# Fitting a nanobody to a Pseudomonas Mrr-like domain

The surface this nanobody covers is made largely of helices, with some adjoining loops, and mixes charged, polar and oily side chains. It belongs to a Pseudomonas protein annotated as containing a restriction system Mrr-like N-terminal domain. Every structure and binding verdict here comes from computation, with no experimental measurement behind it.

The target, possibly one domain of the full protein: MTNIEKFDEIASKLLSYLGATFPIPSNVGLGSLRLKESAKGTFDPVTETTTGGEPETEDEKYFTPTVAWLEQAGYIQKSKAGHHHGLVLTEKGLDLLGIAPSALTRQG

The starting nanobody: QVQLQESGGGLVQPGGSLRLSCAASGSTISTYSMGWYRQPPGKQREWVATITSSGTTYYADSVKGRFAISRDNAKNTVYLQMNDLKPEDTAVYYCNALRYLAASWGQGTQVTVSS

Here is the predicted structure of the unmutated complex.
């Protein structure tokens, strides 16, 4: 898949997920979005070696940059509300999904 | 450009079921995140359900367990199965298609839940 297609896949999953959780900040990882994670290797502290793992997946490669871009572009933001931390949609993200509440619109 | 047309709305009694369809044309939906939204009378449009291009589904709490979104990429169509319908489900239901941070919307289909 192209870099743009991978970005779009992750962005769509993240925005849809956060649409379901708004306004509660959510700690989102690859598992939350059902993205593919590589198996981690086993570190042996005696030999200082790691054996068994898998290479980084494309999902792992593109996840953090996609989140960062969406935040910088203003679709999502980091937030804390009480004991909740994580990501939440901004007004721009809500507008993209067509779910902005009336308190955030300029309706008469 | 994808064009969307909803169908399957109508009048139904409380506790009844309806199946909405969203037929797409102009592009295949296989790479789109597809969603259902609704606008109750006199209220803002609200999100109902999403199915991503990979088949992952998400639901609003108000419909979880009663509604099921699905897609048939071969027929270029998305469905919303609505069970145990309640008067508060009365709304115009809209389908949308999201890809590359751009959304396309259908014209809507009316669902009325009344005795």
């Amino acid at each position: 898949m192209t870099n743009i297609e991978k970005f779009d896949e992750i962005a769509s999953k993240l925005l849809s997920y956060l649409g379901a959780t708004f306004p509660i900040p959510s700690n989102v990882g690859l598992g939350s979005l059902r993205l593919k994670e590589s198996a981690k290797g086993t570190f042996d502290p005696v030999t200082e070696t790691t054996t068994g793992g898998e290479p980084e997946t494309e999902d792992e490669k593109y996840f953090t940059p996609t989140v960062a871009w969406l935040e910088q572009a203003g679709y999502i933001q980091k937030s804390k509300a009480g004991h909740h931390h994580g990501l939440v949609l901004t007004e721009k993200g809500l507008d993209l999904l067509g779910i902005a509440p009336s308190a955030l619109t300029r309706q008469g | 450009q994808v064009q969307l047309q909803e169908s399957g709305g109508g009048l139904v009694q409380p506790g009844g079921s309806l199946r909405l369809s969203c037929a797409a044309s102009g592009s295949t939906i296989s790479t789109y995140s597809m969603g259902w939204y609704r606008q109750p009378p006199g209220k803002q449009r609200e999100w109902v359900a999403t199915i991503t291009s990979s088949g992952t589904t998400y639901y609003a709490d108000s419909v979880k367990g009663r509604f099921a979104i699905s897609r048939d990429n071969a027929k270029n169509t998305v469905y919303l199965q609505m069970n145990d319908l309640k008067p508060e489900d009365t709304a115009v239901y809209y389908c949308n298609a999201l890809r590359y941070l751009a959304a396309s919307w259908g014209q809507g289909t009316q669902v009325t839940v009344s005795s």

Residues are numbered sequentially along each chain, not by an antibody scheme. Each candidate is made from, and compared with, the best design so far, called the parent.

## 1. What does a larger side chain do at position 103?

A103I enlarges a CDR3 alanine that only grazes the target's Leu96. The candidate ranks lower. It has no reliable docked position, and so faint an original contact does little to explain why.

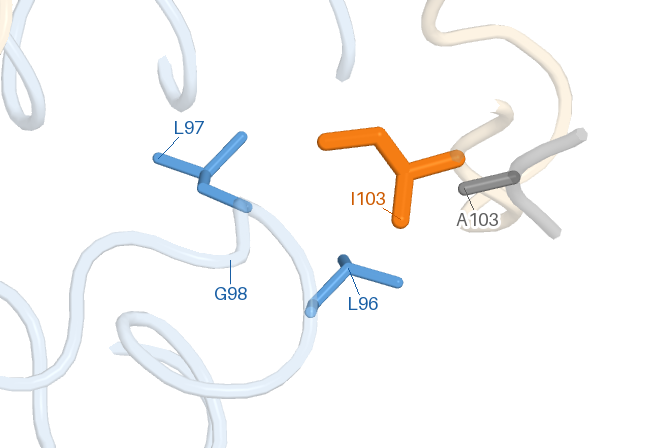
A103I beside the target's Leu96, Leu97 and Gly98, with the old side chain gray, the new one orange and target residues blue. Throughout, dashed lines are the polar contacts of just the one model drawn; the text follows the consensus of the predictions, so the two can differ.

## 2. Can alanine stand in for Tyr100?

Y100A removes a CDR3 ring that rests against the target's Ile4 and Asp8, at a position whose backbone also hydrogen-bonds to Asp8. This is predicted to weaken binding, and the placement becomes uncertain. Alanine may fall short because it offers neither a broad surface nor a polar group.

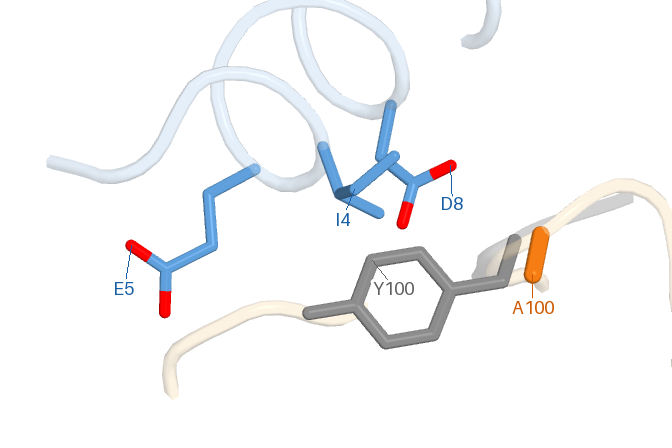
Y100A with the target's Ile4, Glu5 and Asp8.

## 3. Does the methyl group of Thr56 matter?

In CDR2, Thr56 leans on the target's Arg34, and T56S removes its methyl while keeping the hydroxyl. The result ranks below the parent, with no dependable pose. The methyl may add contact or help orient the hydroxyl.

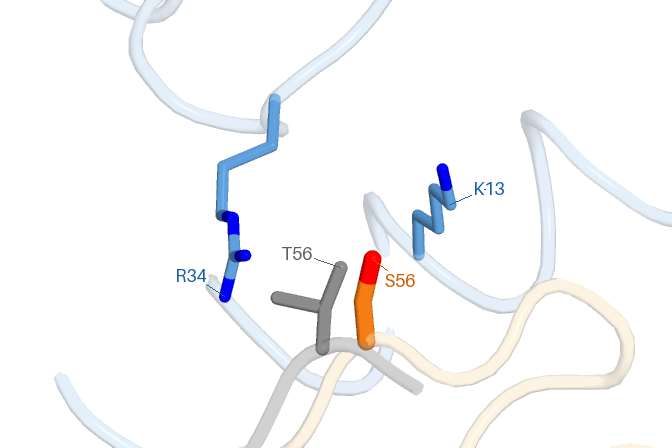
T56S near the target's Lys13 and Arg34.

## 4. What happens when CDR1 and CDR3 change together?

This candidate combines T31M, S33K, R99Y and L101Y. The binder's Thr31 and Arg99 brush the target's Asp8, and Ser33 brushes Ser12 and Ser16. Leu101 nestles among the target's Phe7, Trp69, Tyr75 and Leu96.

Predicted binding weakens, and no clear docking emerges. Crowding is plausible, but no single substitution can be blamed.

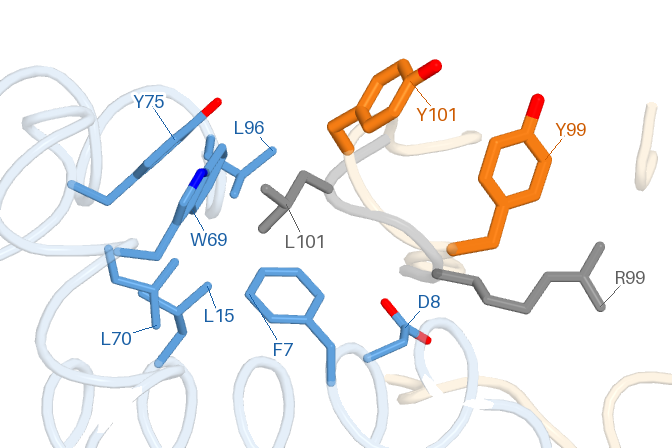
L101Y and R99Y, laid onto the parent's pose, with the target's Phe7, Asp8, Trp69, Tyr75 and Leu96.

## 5. Is serine equivalent to threonine at position 50?

T50S trims a CDR2 residue that lies against the target's Ser16. It ranks lower and leaves the complex ill-defined. Threonine's branch probably helps fill the space or steady the side chain.

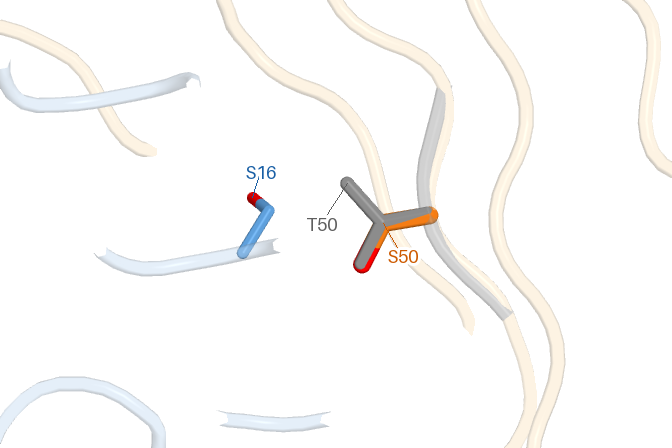
T50S, laid onto the parent's pose, beside the target's Ser16.

## 6. Can lysine replace Arg99?

R99K keeps the positive charge on a CDR3 residue that makes only glancing contact with the target's Asp8. The swap is predicted to weaken binding. No trustworthy pose remains, which that light contact does not readily explain.

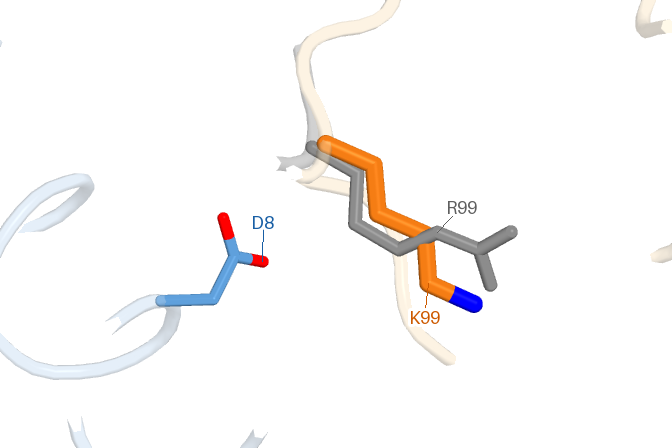
R99K near the target's Asp8.

## 7. How does a charge fare at position 101?

L101R puts arginine in place of the leucine held by the target's Phe7, Trp69, Tyr75 and Leu96. The candidate falls in rank and cannot be placed with confidence. Burying a long, charged side chain in this oily pocket is likely to be costly.

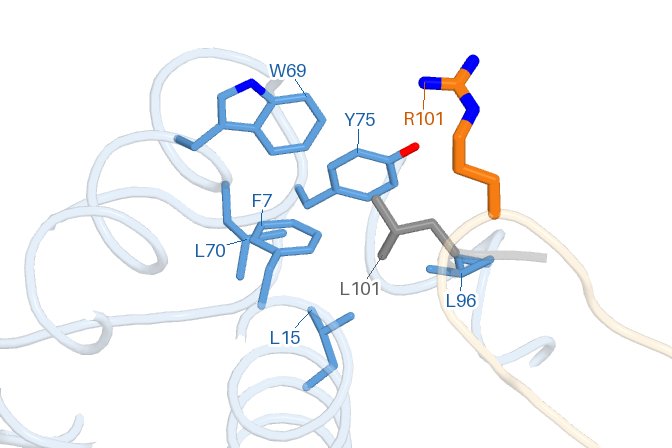
L101R, laid onto the parent's pose, among the target's Phe7, Leu15, Trp69, Leu70, Tyr75 and Leu96.

## 8. What comes of moving aromatic rings around?

Here T56Y and Y58L in CDR2 join Y100S and A102I in CDR3. In the parent, Thr56 meets the target's Arg34, and Tyr58 meets Ser16 and Tyr17. Tyr100 contacts Ile4 and Asp8, while Ala102 skims Leu96.

The combination ranks higher and becomes the parent. Tyr56 and Leu58 both settle against the target's Lys13. Ser100 keeps the backbone hydrogen bond to Asp8 and adds one from its side chain, something alanine could not offer. Ile102 makes no lasting contact.

Elsewhere, the binder's Thr50 gains a hydrogen bond to Ser16 and its Gln44 reaches Pro101, while its Ser54 loses a bond to Lys13. Credit cannot be divided among the four substitutions.

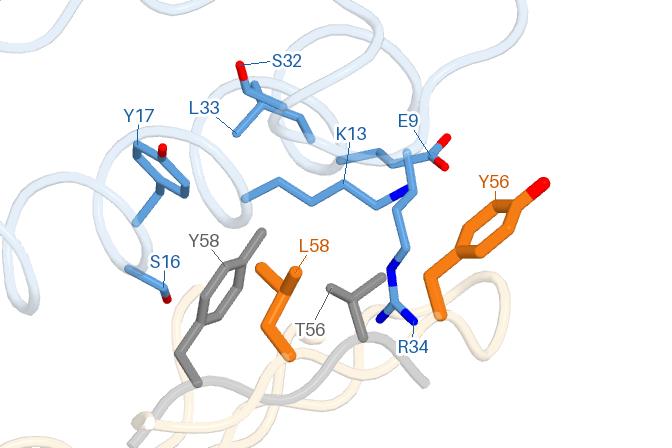
Y58L and T56Y with the target's Lys13, Ser16, Tyr17, Leu33 and Arg34.

## 9. Will a shorter side chain serve at position 101?

The binder's Leu101 now touches the target's Leu70 as well as Phe7, Trp69, Tyr75 and Leu96. L101V keeps it hydrophobic but removes a carbon. The candidate ranks far lower, with no settled pose. Valine probably cannot reach deep enough to fill the pocket.

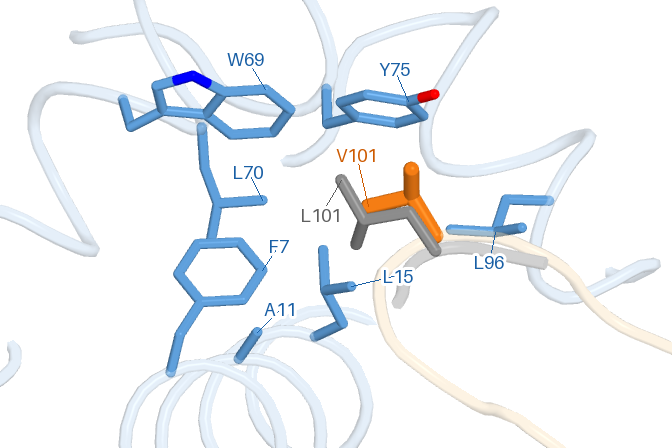
L101V among the target's Phe7, Trp69, Leu70, Tyr75 and Leu96.

## 10. And what about a ring at position 101?

L101Y, this time alone, offers an aromatic side chain to the five target residues around the leucine. It is predicted to weaken binding sharply, and the docking is unreliable. Tyrosine may be too bulky or too polar. Together with arginine and valine, it suggests a pocket selective for both shape and chemistry.

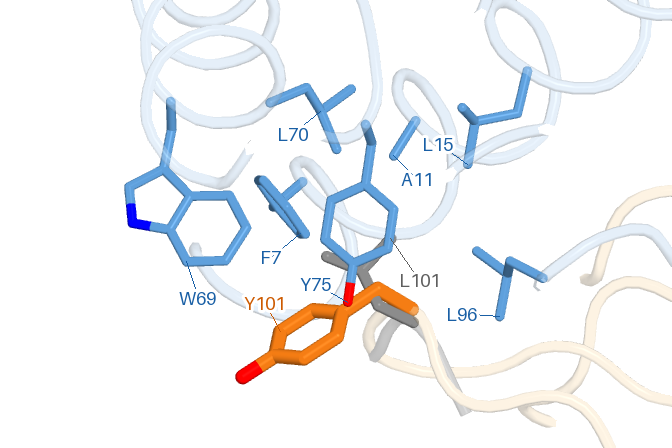
L101Y among the target's Phe7, Trp69, Leu70, Tyr75 and Leu96.

## 11. What does tryptophan do at position 57?

T57W enlarges a CDR2 residue whose backbone hydrogen-bonds to the target's Arg34. The candidate ranks higher and is carried forward. The bond survives, and the new ring lies against Arg34. Tryptophan's broad, electron-rich face suits arginine, which may explain the gain.

Other contacts shift too. The binder's Arg45, Thr52 and Leu58 pick up the target's Ile99, Glu9 and Leu33 respectively, while its Gln44 lets go of Ser102 and its Trp105 of Gly98.

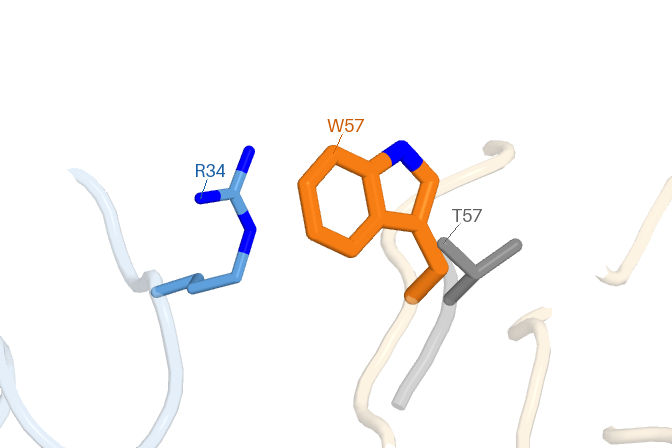
T57W beside the target's Arg34.

## 12. How does a more polar CDR2 compare?

S53R, Y56N, W57E and L58I arrive together. Beforehand, the binder's Ser53 grazes the target's Glu9, Tyr56 rests on Lys13, and Trp57 engages Arg34. Leu58 contacts Lys13, Tyr17, Leu33 and Arg34.

This set ranks below the parent. Arg53 reaches the target's Met1 and forms a salt bridge with Glu5. However, Asn56 only skims Glu9 and Lys13, Glu57 only skims Lys13 and Arg34, and Ile58 retains just Tyr17 and Leu33. The losses around Lys13 and Arg34 seem to outweigh the new charge pair, though no substitution is isolated.

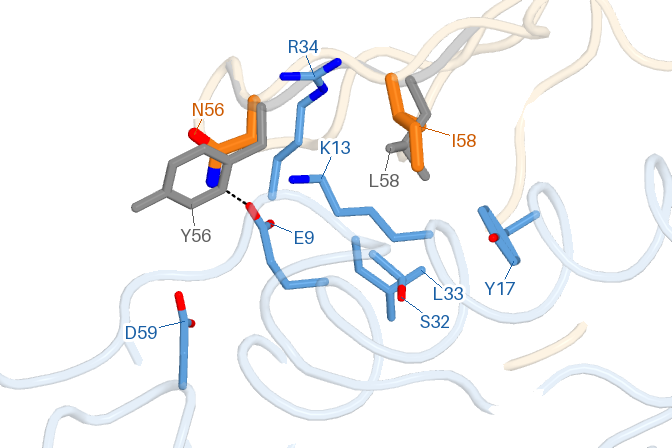
L58I and Y56N with the target's Glu9, Lys13, Tyr17, Leu33 and Arg34.

## 13. Does Ser33 need its side chain?

S33G strips a CDR1 serine that, in this parent, hydrogen-bonds to the target's Ser12. Predicted binding becomes much weaker, and the orientation is left in doubt. Losing the hydroxyl could be responsible, as could glycine's extra flexibility.

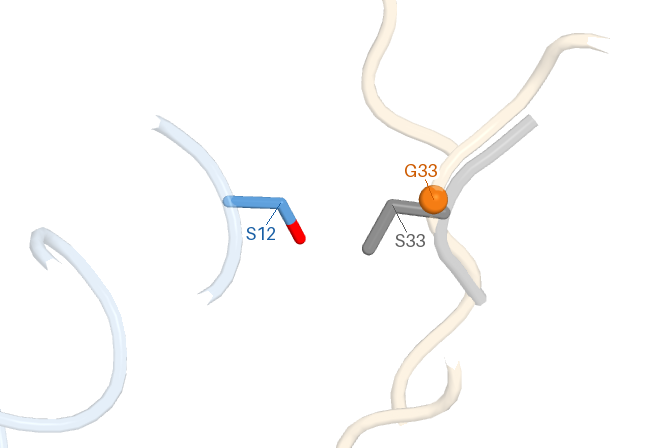
S33G beside the target's Ser12.

## 14. How does proline fare at position 99?

R99P replaces the binder's arginine, still only lightly touching the target's Asp8, with a residue that constrains the backbone. It ranks far lower and yields no convincing pose. Proline may distort CDR3. Since lysine also ranked lower, arginine may have a role these contacts do not reveal.

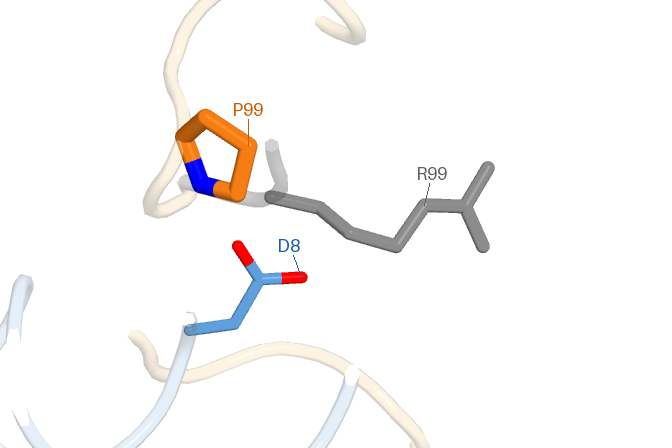
R99P, laid onto the parent's pose, near the target's Asp8.

## 15. How much does length matter at position 58?

L58V shortens the binder's leucine where it meets the target's Lys13, Tyr17, Leu33 and Arg34. The substitution is predicted to weaken binding greatly, leaving no firm placement. Valine probably cannot span this patch, a reading consistent with the reduced contacts of isoleucine, which also branches close to the backbone.

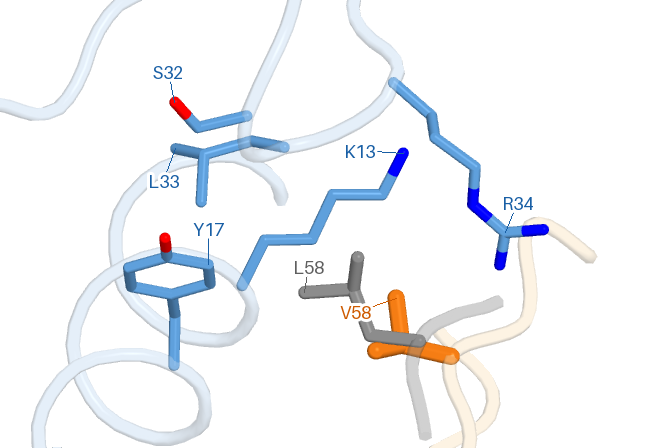
L58V with the target's Lys13, Tyr17, Leu33 and Arg34.

## 16. Tyrosine or threonine at position 56?

Y56T restores the starting residue in place of the ring lying on the target's Lys13. The candidate ranks far higher and becomes the parent. Thr56 now hydrogen-bonds to Lys13, so a compact, well-oriented hydroxyl appears to suit the lysine better than a ring does. Candidate 8 may therefore have advanced despite its tyrosine, although the neighboring position 57 has changed since.

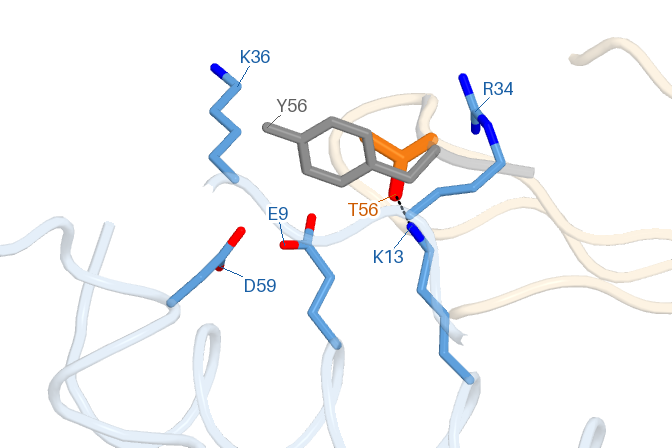
Y56T with the target's Glu9, Lys13 and Arg34.

## What does this target want from a binder?

Candidate 16 is the best design overall. It carries T57W, Y58L, Y100S and A102I, ranks far above the start, and has a confidently predicted interface.

Its sequence: QVQLQESGGGLVQPGGSLRLSCAASGSTISTYSMGWYRQPPGKQREWVATITSSGTWLYADSVKGRFAISRDNAKNTVYLQMNDLKPEDTAVYYCNALRSLIASWGQGTQVTVSS

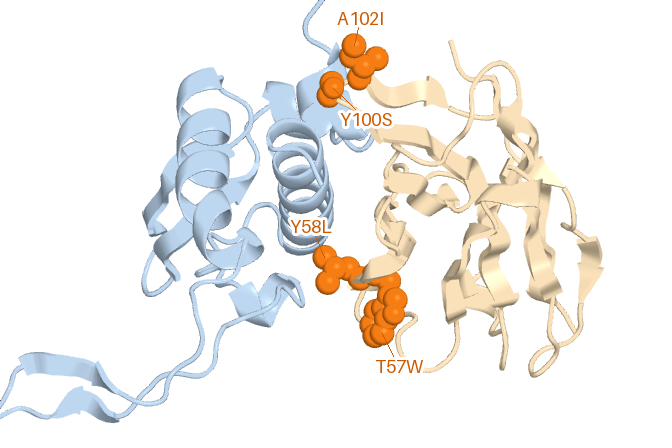
The final complex, with the target pale blue, the binder pale orange and side chains that differ from the start as orange spheres.

The predictions favor leucine at binder position 101, filling the pocket formed by the target's Phe7, Trp69, Leu70, Tyr75 and Leu96. In CDR2, they favor tryptophan at 57 against Arg34, and leucine at 58 across Lys13, Leu33 and Arg34.

Along the target's first helix, small hydroxyl-bearing residues fit well. The binder's Ser33 bonds to Ser12, Thr50 to Ser16, Ser54 to Glu9 and Thr56 to Lys13, while the backbone of Ser100 holds Asp8. The framework contributes too, with Tyr37 and Arg45 against the target's Ile99, and Trp47 against Ser16 and Ala20. Ser100 and Ile102 arrived in a group, so their individual value is unresolved.

The predictions argue against charged, aromatic or shorter residues at 101, valine at 58, glycine at 33, serine at 50 or 56, and tyrosine at 56 next to Trp57. They also favor keeping Arg99 and Ala103, even though both make little contact with the target.